# Mutating an antibody Fv against calmodulin 3

The target is vertebrate calmodulin 3: QADQLTEEQIAEFKEAFSLFDKDGDGTITTKELGTVMRSLGQNPTEAELQDMINEVDADGNGTIDFPEFLTMMARKMKDTDSEEEIREAFRVFDKDGNGYISAAELRHVMTNLGEKLTDEEVDEMIREADIDGDGQVNYEEFVQMMTAK

The starting Fv, numbered sequentially along each of VH and VL, is: VH: QVQLPESGPRLVKPSETLSLTCSVSGESISGPLDMFTWIRQHPGKGLEWIGNIYPISYTQYSPSLKTRLTISIDTSKNQFYLRLNSATAADTAVYYCARSNPQLYSGALIFYFMDVWGQGTTVTVSS VL: DIVMTQSPLSLPVTPGEPASISCRSSQSVVKHKRYSVLDWYLQKPGQSPQLLIYLASNRASGVPDRFSGSGSGTYFTLKISRVEAEDVGVYYCMQSLHTPYTFGQGTKVEIK

Every structure and every verdict on binding here comes from computation, and none has been measured.

1. The first candidate changes VL lysine 33 to valine and scores about level with the starting design, which stays in place. In CDR-L1, Lys33 rests against the target's Ala58 and Asp59, while the shorter valine reaches only Ala58. Elsewhere, VL His32 and VL Thr99 gain hydrogen bonds to the target's backbone. The lysine forms no salt bridge with Asp59, which may explain why its charge is dispensable.

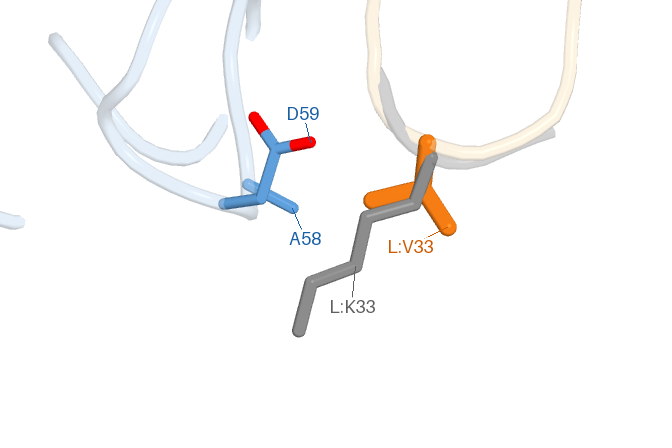
VL lysine 33 to valine beside the target's Ala58 and Asp59, with the old side chain gray, the new one orange and target residues blue. Only one of the repeated predictions is pictured each time, with dashes for its possible hydrogen bonds; only those that persist from model to model count as bonds in the text.

2. Mutating VH tyrosine 112 to glutamine leaves predicted binding essentially unchanged, and the mutation is not kept. The CDR-H3 tyrosine lies against the target's Pro67, a common pairing of rings, whereas glutamine only grazes it. New packing of VH Pro32 on the target's Ile10 and VH Ile56 on its Lys14 may offset the loss.

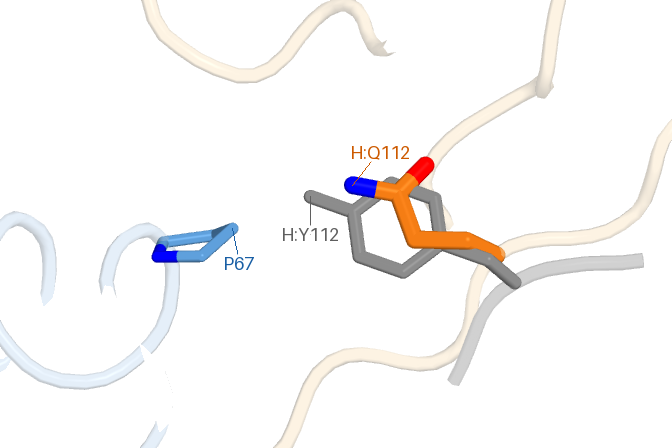
VH tyrosine 112 to glutamine near the target's Pro67.

3. Combining VH serine 106 to glycine with VL lysine 33 to histidine gives a candidate that scores above the start and becomes the best design so far. Gly106, in CDR-H3, gives up serine's hydrogen bond to the backbone of the target's Glu55, but nearby VH Ala108 now bonds to Glu55, backbone to backbone. VL His33 hydrogen-bonds to the target's Asp59, and VL Lys31 adds a salt bridge to its Asp65. These gains apparently outweigh losses, including VH Tyr58's contacts with the target's Phe17 and Asp21. Glycine's flexibility and histidine's hydrogen bond could each help, but neither mutation is tested alone.

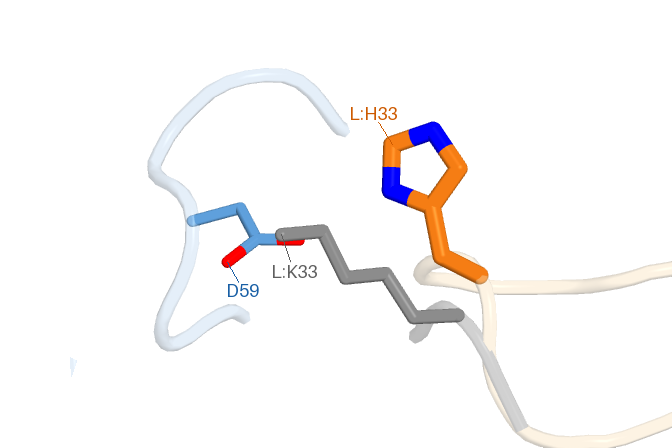
VL lysine 33 to histidine at the target's Asp59, with the old binder laid onto the new pose.

4. With VH leucine 33 to arginine and VH alanine 108 to serine, the candidate is expected to be a weaker binder, and both mutations are dropped. Leu33, in CDR-H1, ordinarily sits against the target's Ala2 and Pro67, and Ala108 against its Thr71 and Met72. Charged or polar groups may suit these largely nonpolar surfaces poorly, but the candidate has no reliable modelled pose to show which mutation matters.

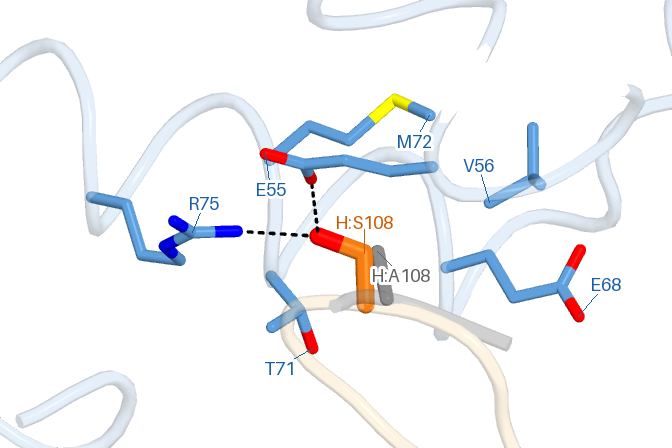
VH alanine 108 to serine among the target's Glu55, Thr71 and Met72.

5. VH leucine 109 to isoleucine is computed to be favorable and joins the best design so far. Both side chains pack from CDR-H3 against the target's Val56. The differences appear in CDR-L1, where VL His32 gains a hydrogen bond to the target's Glu68 while leaving its Gly62, and VL His33 switches its hydrogen bond from Asp59 to Asp57. Isoleucine branches closer to the backbone, so it may seat the neighboring loops differently while preserving the hydrophobic contact.

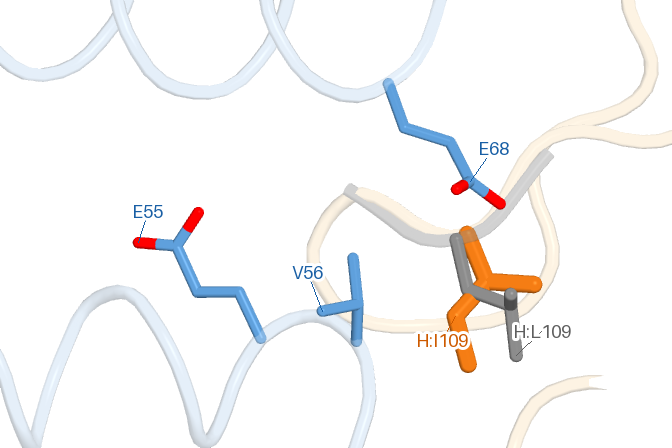
VH leucine 109 to isoleucine beside the target's Glu55, Val56 and Glu68.

6. Changing VH isoleucine 56 to threonine scores far below the best design so far and is discarded. From CDR-H2, isoleucine covers the target's Ile10 and Phe66 and makes a backbone hydrogen bond to its Lys14. Threonine keeps that bond and the Ile10 contact but loses Phe66. A smaller, more polar side chain probably leaves this hydrophobic patch underfilled, and extra packing from CDR-H1 does not compensate.

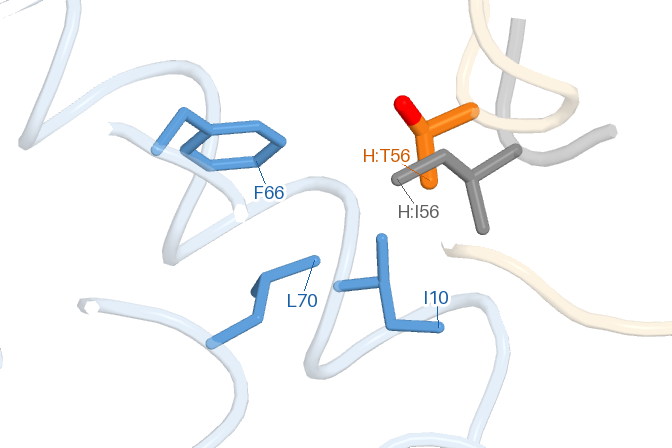
VH isoleucine 56 to threonine at the target's Ile10, Phe66 and Leu70.

7. The pairing of VH isoleucine 56 to methionine with VH serine 57 to tyrosine is computed to be unfavorable and is set aside. Met56 lies against the target's Glu7 and Ile10, missing Phe66. The backbone hydrogen bond to the target's Lys14 passes to Tyr57, where serine had made only slight contact. Losing Phe66 again suggests that shape matters alongside hydrophobicity, although the tyrosine may share responsibility.

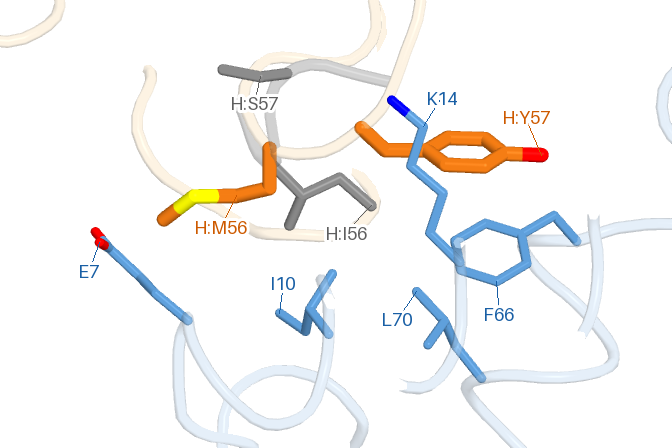
VH isoleucine 56 to methionine and serine 57 to tyrosine near the target's Glu7, Ile10, Lys14 and Phe66.

8. A candidate carrying VH leucine 33 to glycine and VH serine 57 to asparagine is expected to be a much weaker binder, so neither mutation is retained. It cannot be placed confidently on the target. Glycine removes the side chain that met the target's Ala2 and Pro67, whereas Ser57 only brushed its Lys14, making position 33 the likelier cause.

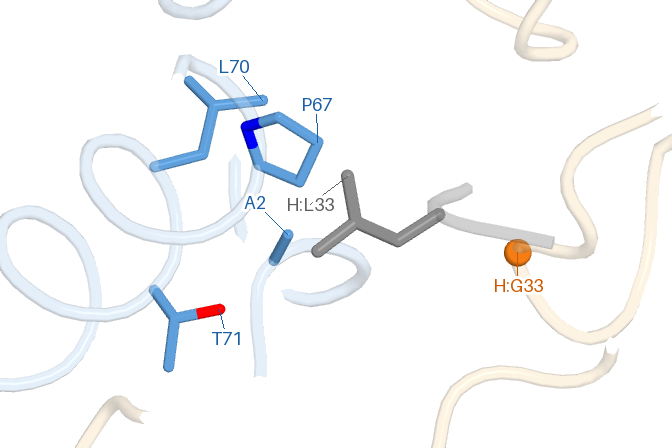
VH leucine 33 to glycine near the target's Ala2, Pro67, Leu70 and Thr71.

9. Together, VH alanine 108 to glutamate and VH tyrosine 112 to phenylalanine score below the best design so far and go no further. Glu108 forms a salt bridge with the target's Arg75 and packs on its Met72, but forfeits alanine's backbone bond to Glu55 and contact with Thr71. VH Ile56 also loses the target's Phe66. Since Phe112 still meets the target's Pro67, glutamate is the more plausible cause: a new salt bridge need not repay a disturbed fit.

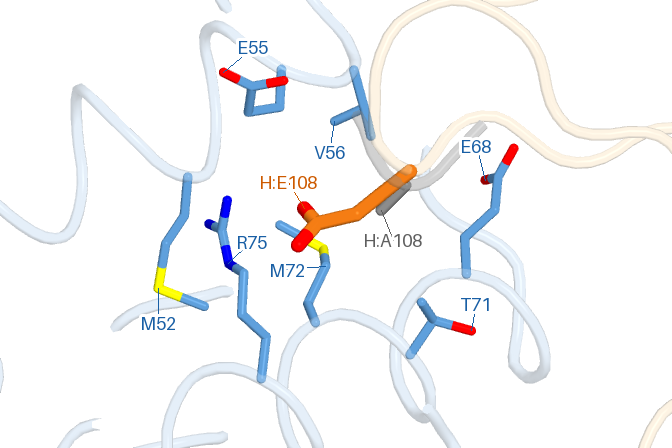
VH alanine 108 to glutamate among the target's Glu55, Thr71, Met72 and Arg75.

10. On its own, VH leucine 33 to alanine is computed to be strongly unfavorable and is rejected. No dependable pose emerges, and this time the effect belongs to position 33. A methyl group probably cannot replace leucine's bulk against the target's Ala2 and Pro67, though leucine may also support the loop's shape.

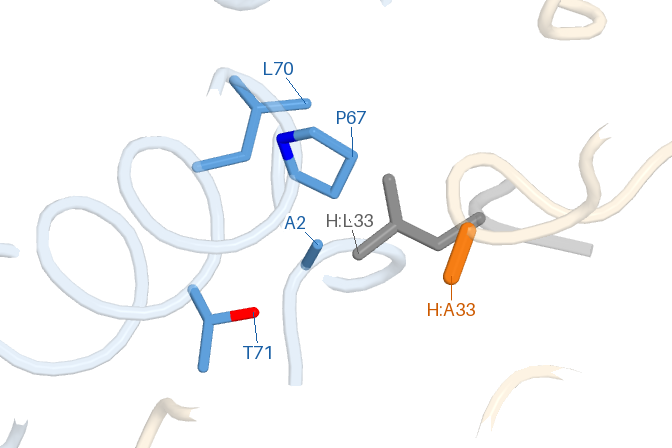
VH leucine 33 to alanine near the target's Ala2, Pro67, Leu70 and Thr71.

11. VH proline 32 to valine, with VH serine 57 to asparagine, yields what is expected to be a stronger binder, and both mutations carry forward. In CDR-H1, Val32 preserves proline's packing on the target's Ala2 and Asp3 and adds a backbone hydrogen bond to Asp3. Proline lacks a backbone NH, so replacing it supplies a possible donor. Asn57, like serine, scarcely reaches the target's Lys14. The contacts point toward valine, though its effect is not isolated.

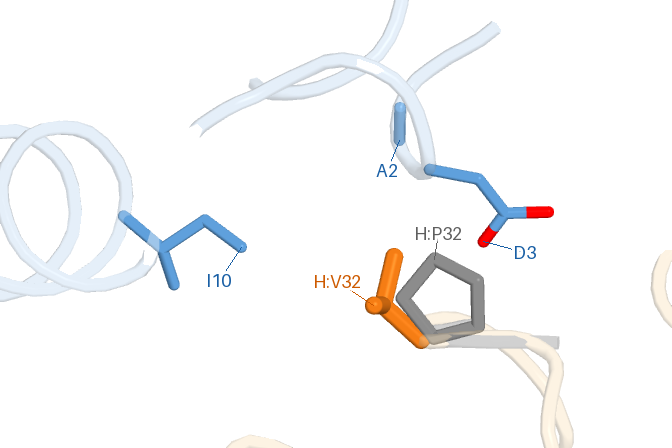
VH proline 32 to valine beside the target's Ala2, Asp3 and Ile10.

12. Introducing VH glycine 106 to tyrosine and VH isoleucine 110 to proline produces a candidate that scores well below the best design so far, by a large margin, and is not kept. Pro110 still packs on the target's Pro67 and Glu68 but loses isoleucine's backbone hydrogen bond to Glu68, consistent with its missing NH. Tyr106 finds no lasting partner, and hydrogen bonds from VH Gly107 to the target's Arg75 and VL His33 to its Asp57 disappear. Either mutation could distort CDR-H3.

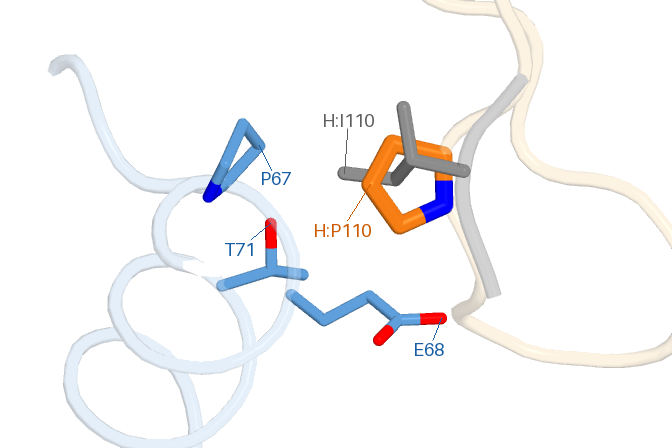
VH isoleucine 110 to proline at the target's Pro67, Glu68 and Thr71.

13. VH leucine 33 to isoleucine plus VH glycine 106 to alanine is computed to be highly unfavorable, leaving the best design so far unchanged. The pose is too uncertain to reveal new contacts. Isoleucine's branching may fit the target's Ala2 and Pro67 poorly, or alanine may restrict the loop near its Glu55. Even conservative mutations can be costly, and these two cannot be separated.

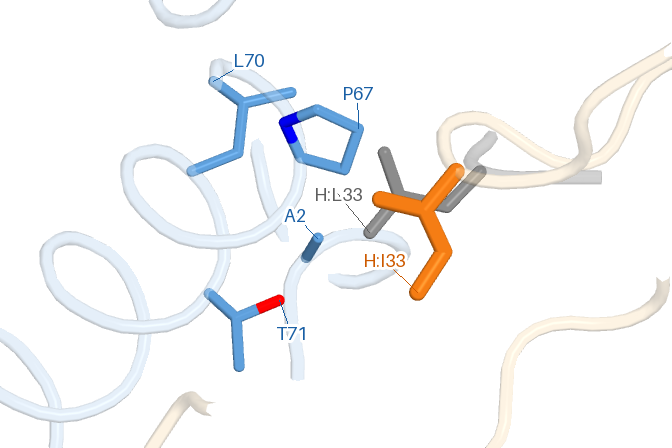
VH leucine 33 to isoleucine near the target's Ala2, Pro67, Leu70 and Thr71.

14. With VH methionine 35 to arginine in CDR-H1 and VH leucine 104 to histidine in CDR-H3, the candidate scores above the best design so far and replaces it. Neither new residue contacts the target consistently; Met35 did not either, and Leu104 only skimmed the target's Arg75. VL His33 gains packing on the target's Asp57, while VH Gly107 loses its bond to Arg75 and packing around Glu68 thins. The contacts do not explain the improvement.

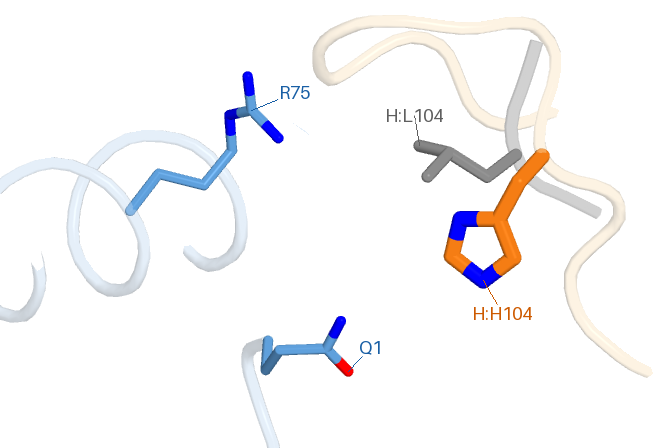
VH leucine 104 to histidine near the target's Gln1 and Arg75.

Candidate 14 is the best overall, carrying VH Val32, Arg35, Asn57, His104, Gly106 and Ile109, and VL His33. It is expected to be a much stronger binder than the start, with moderate confidence in its modelled interface.

Its sequence is: VH: QVQLPESGPRLVKPSETLSLTCSVSGESISGVLDRFTWIRQHPGKGLEWIGNIYPINYTQYSPSLKTRLTISIDTSKNQFYLRLNSATAADTAVYYCARSNPQHYGGAIIFYFMDVWGQGTTVTVSS VL: DIVMTQSPLSLPVTPGEPASISCRSSQSVVKHHRYSVLDWYLQKPGQSPQLLIYLASNRASGVPDRFSGSGSGTYFTLKISRVEAEDVGVYYCMQSLHTPYTFGQGTKVEIK

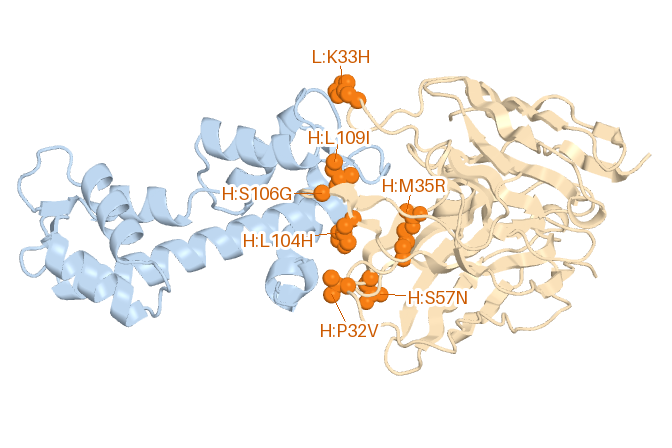
The whole final complex, with the target pale blue, the binder pale orange and side chains that differ from the start as orange spheres.

The predictions favor well-fitted hydrophobic side chains against the target's helices: leucine at VH 33 for Ala2 and Pro67, isoleucine at VH 56 for Ile10 and Phe66, and isoleucine at VH 109 for Val56. VH Tyr54 and Tyr58 add aromatic packing, though they are never varied, while VH 112 tolerates glutamine. The favored designs also make backbone hydrogen bonds from VH Val32, Ala108 and Ile110 to the target's Asp3, Glu55 and Glu68. The target's acidic residues are met by positive or hydrogen-bonding groups: VL Lys31 at Asp65 and Glu68, VL His32 at Glu68, VL His33 at Asp57, and VL His98 and Thr99 at Asp25. The clearest things to avoid are shrinking VH 33 and losing VH 56's reach to Phe66. On the weaker evidence of paired mutations, the predictions also favor keeping glycine at VH 106, keeping alanine at VH 108 and avoiding proline at VH 110.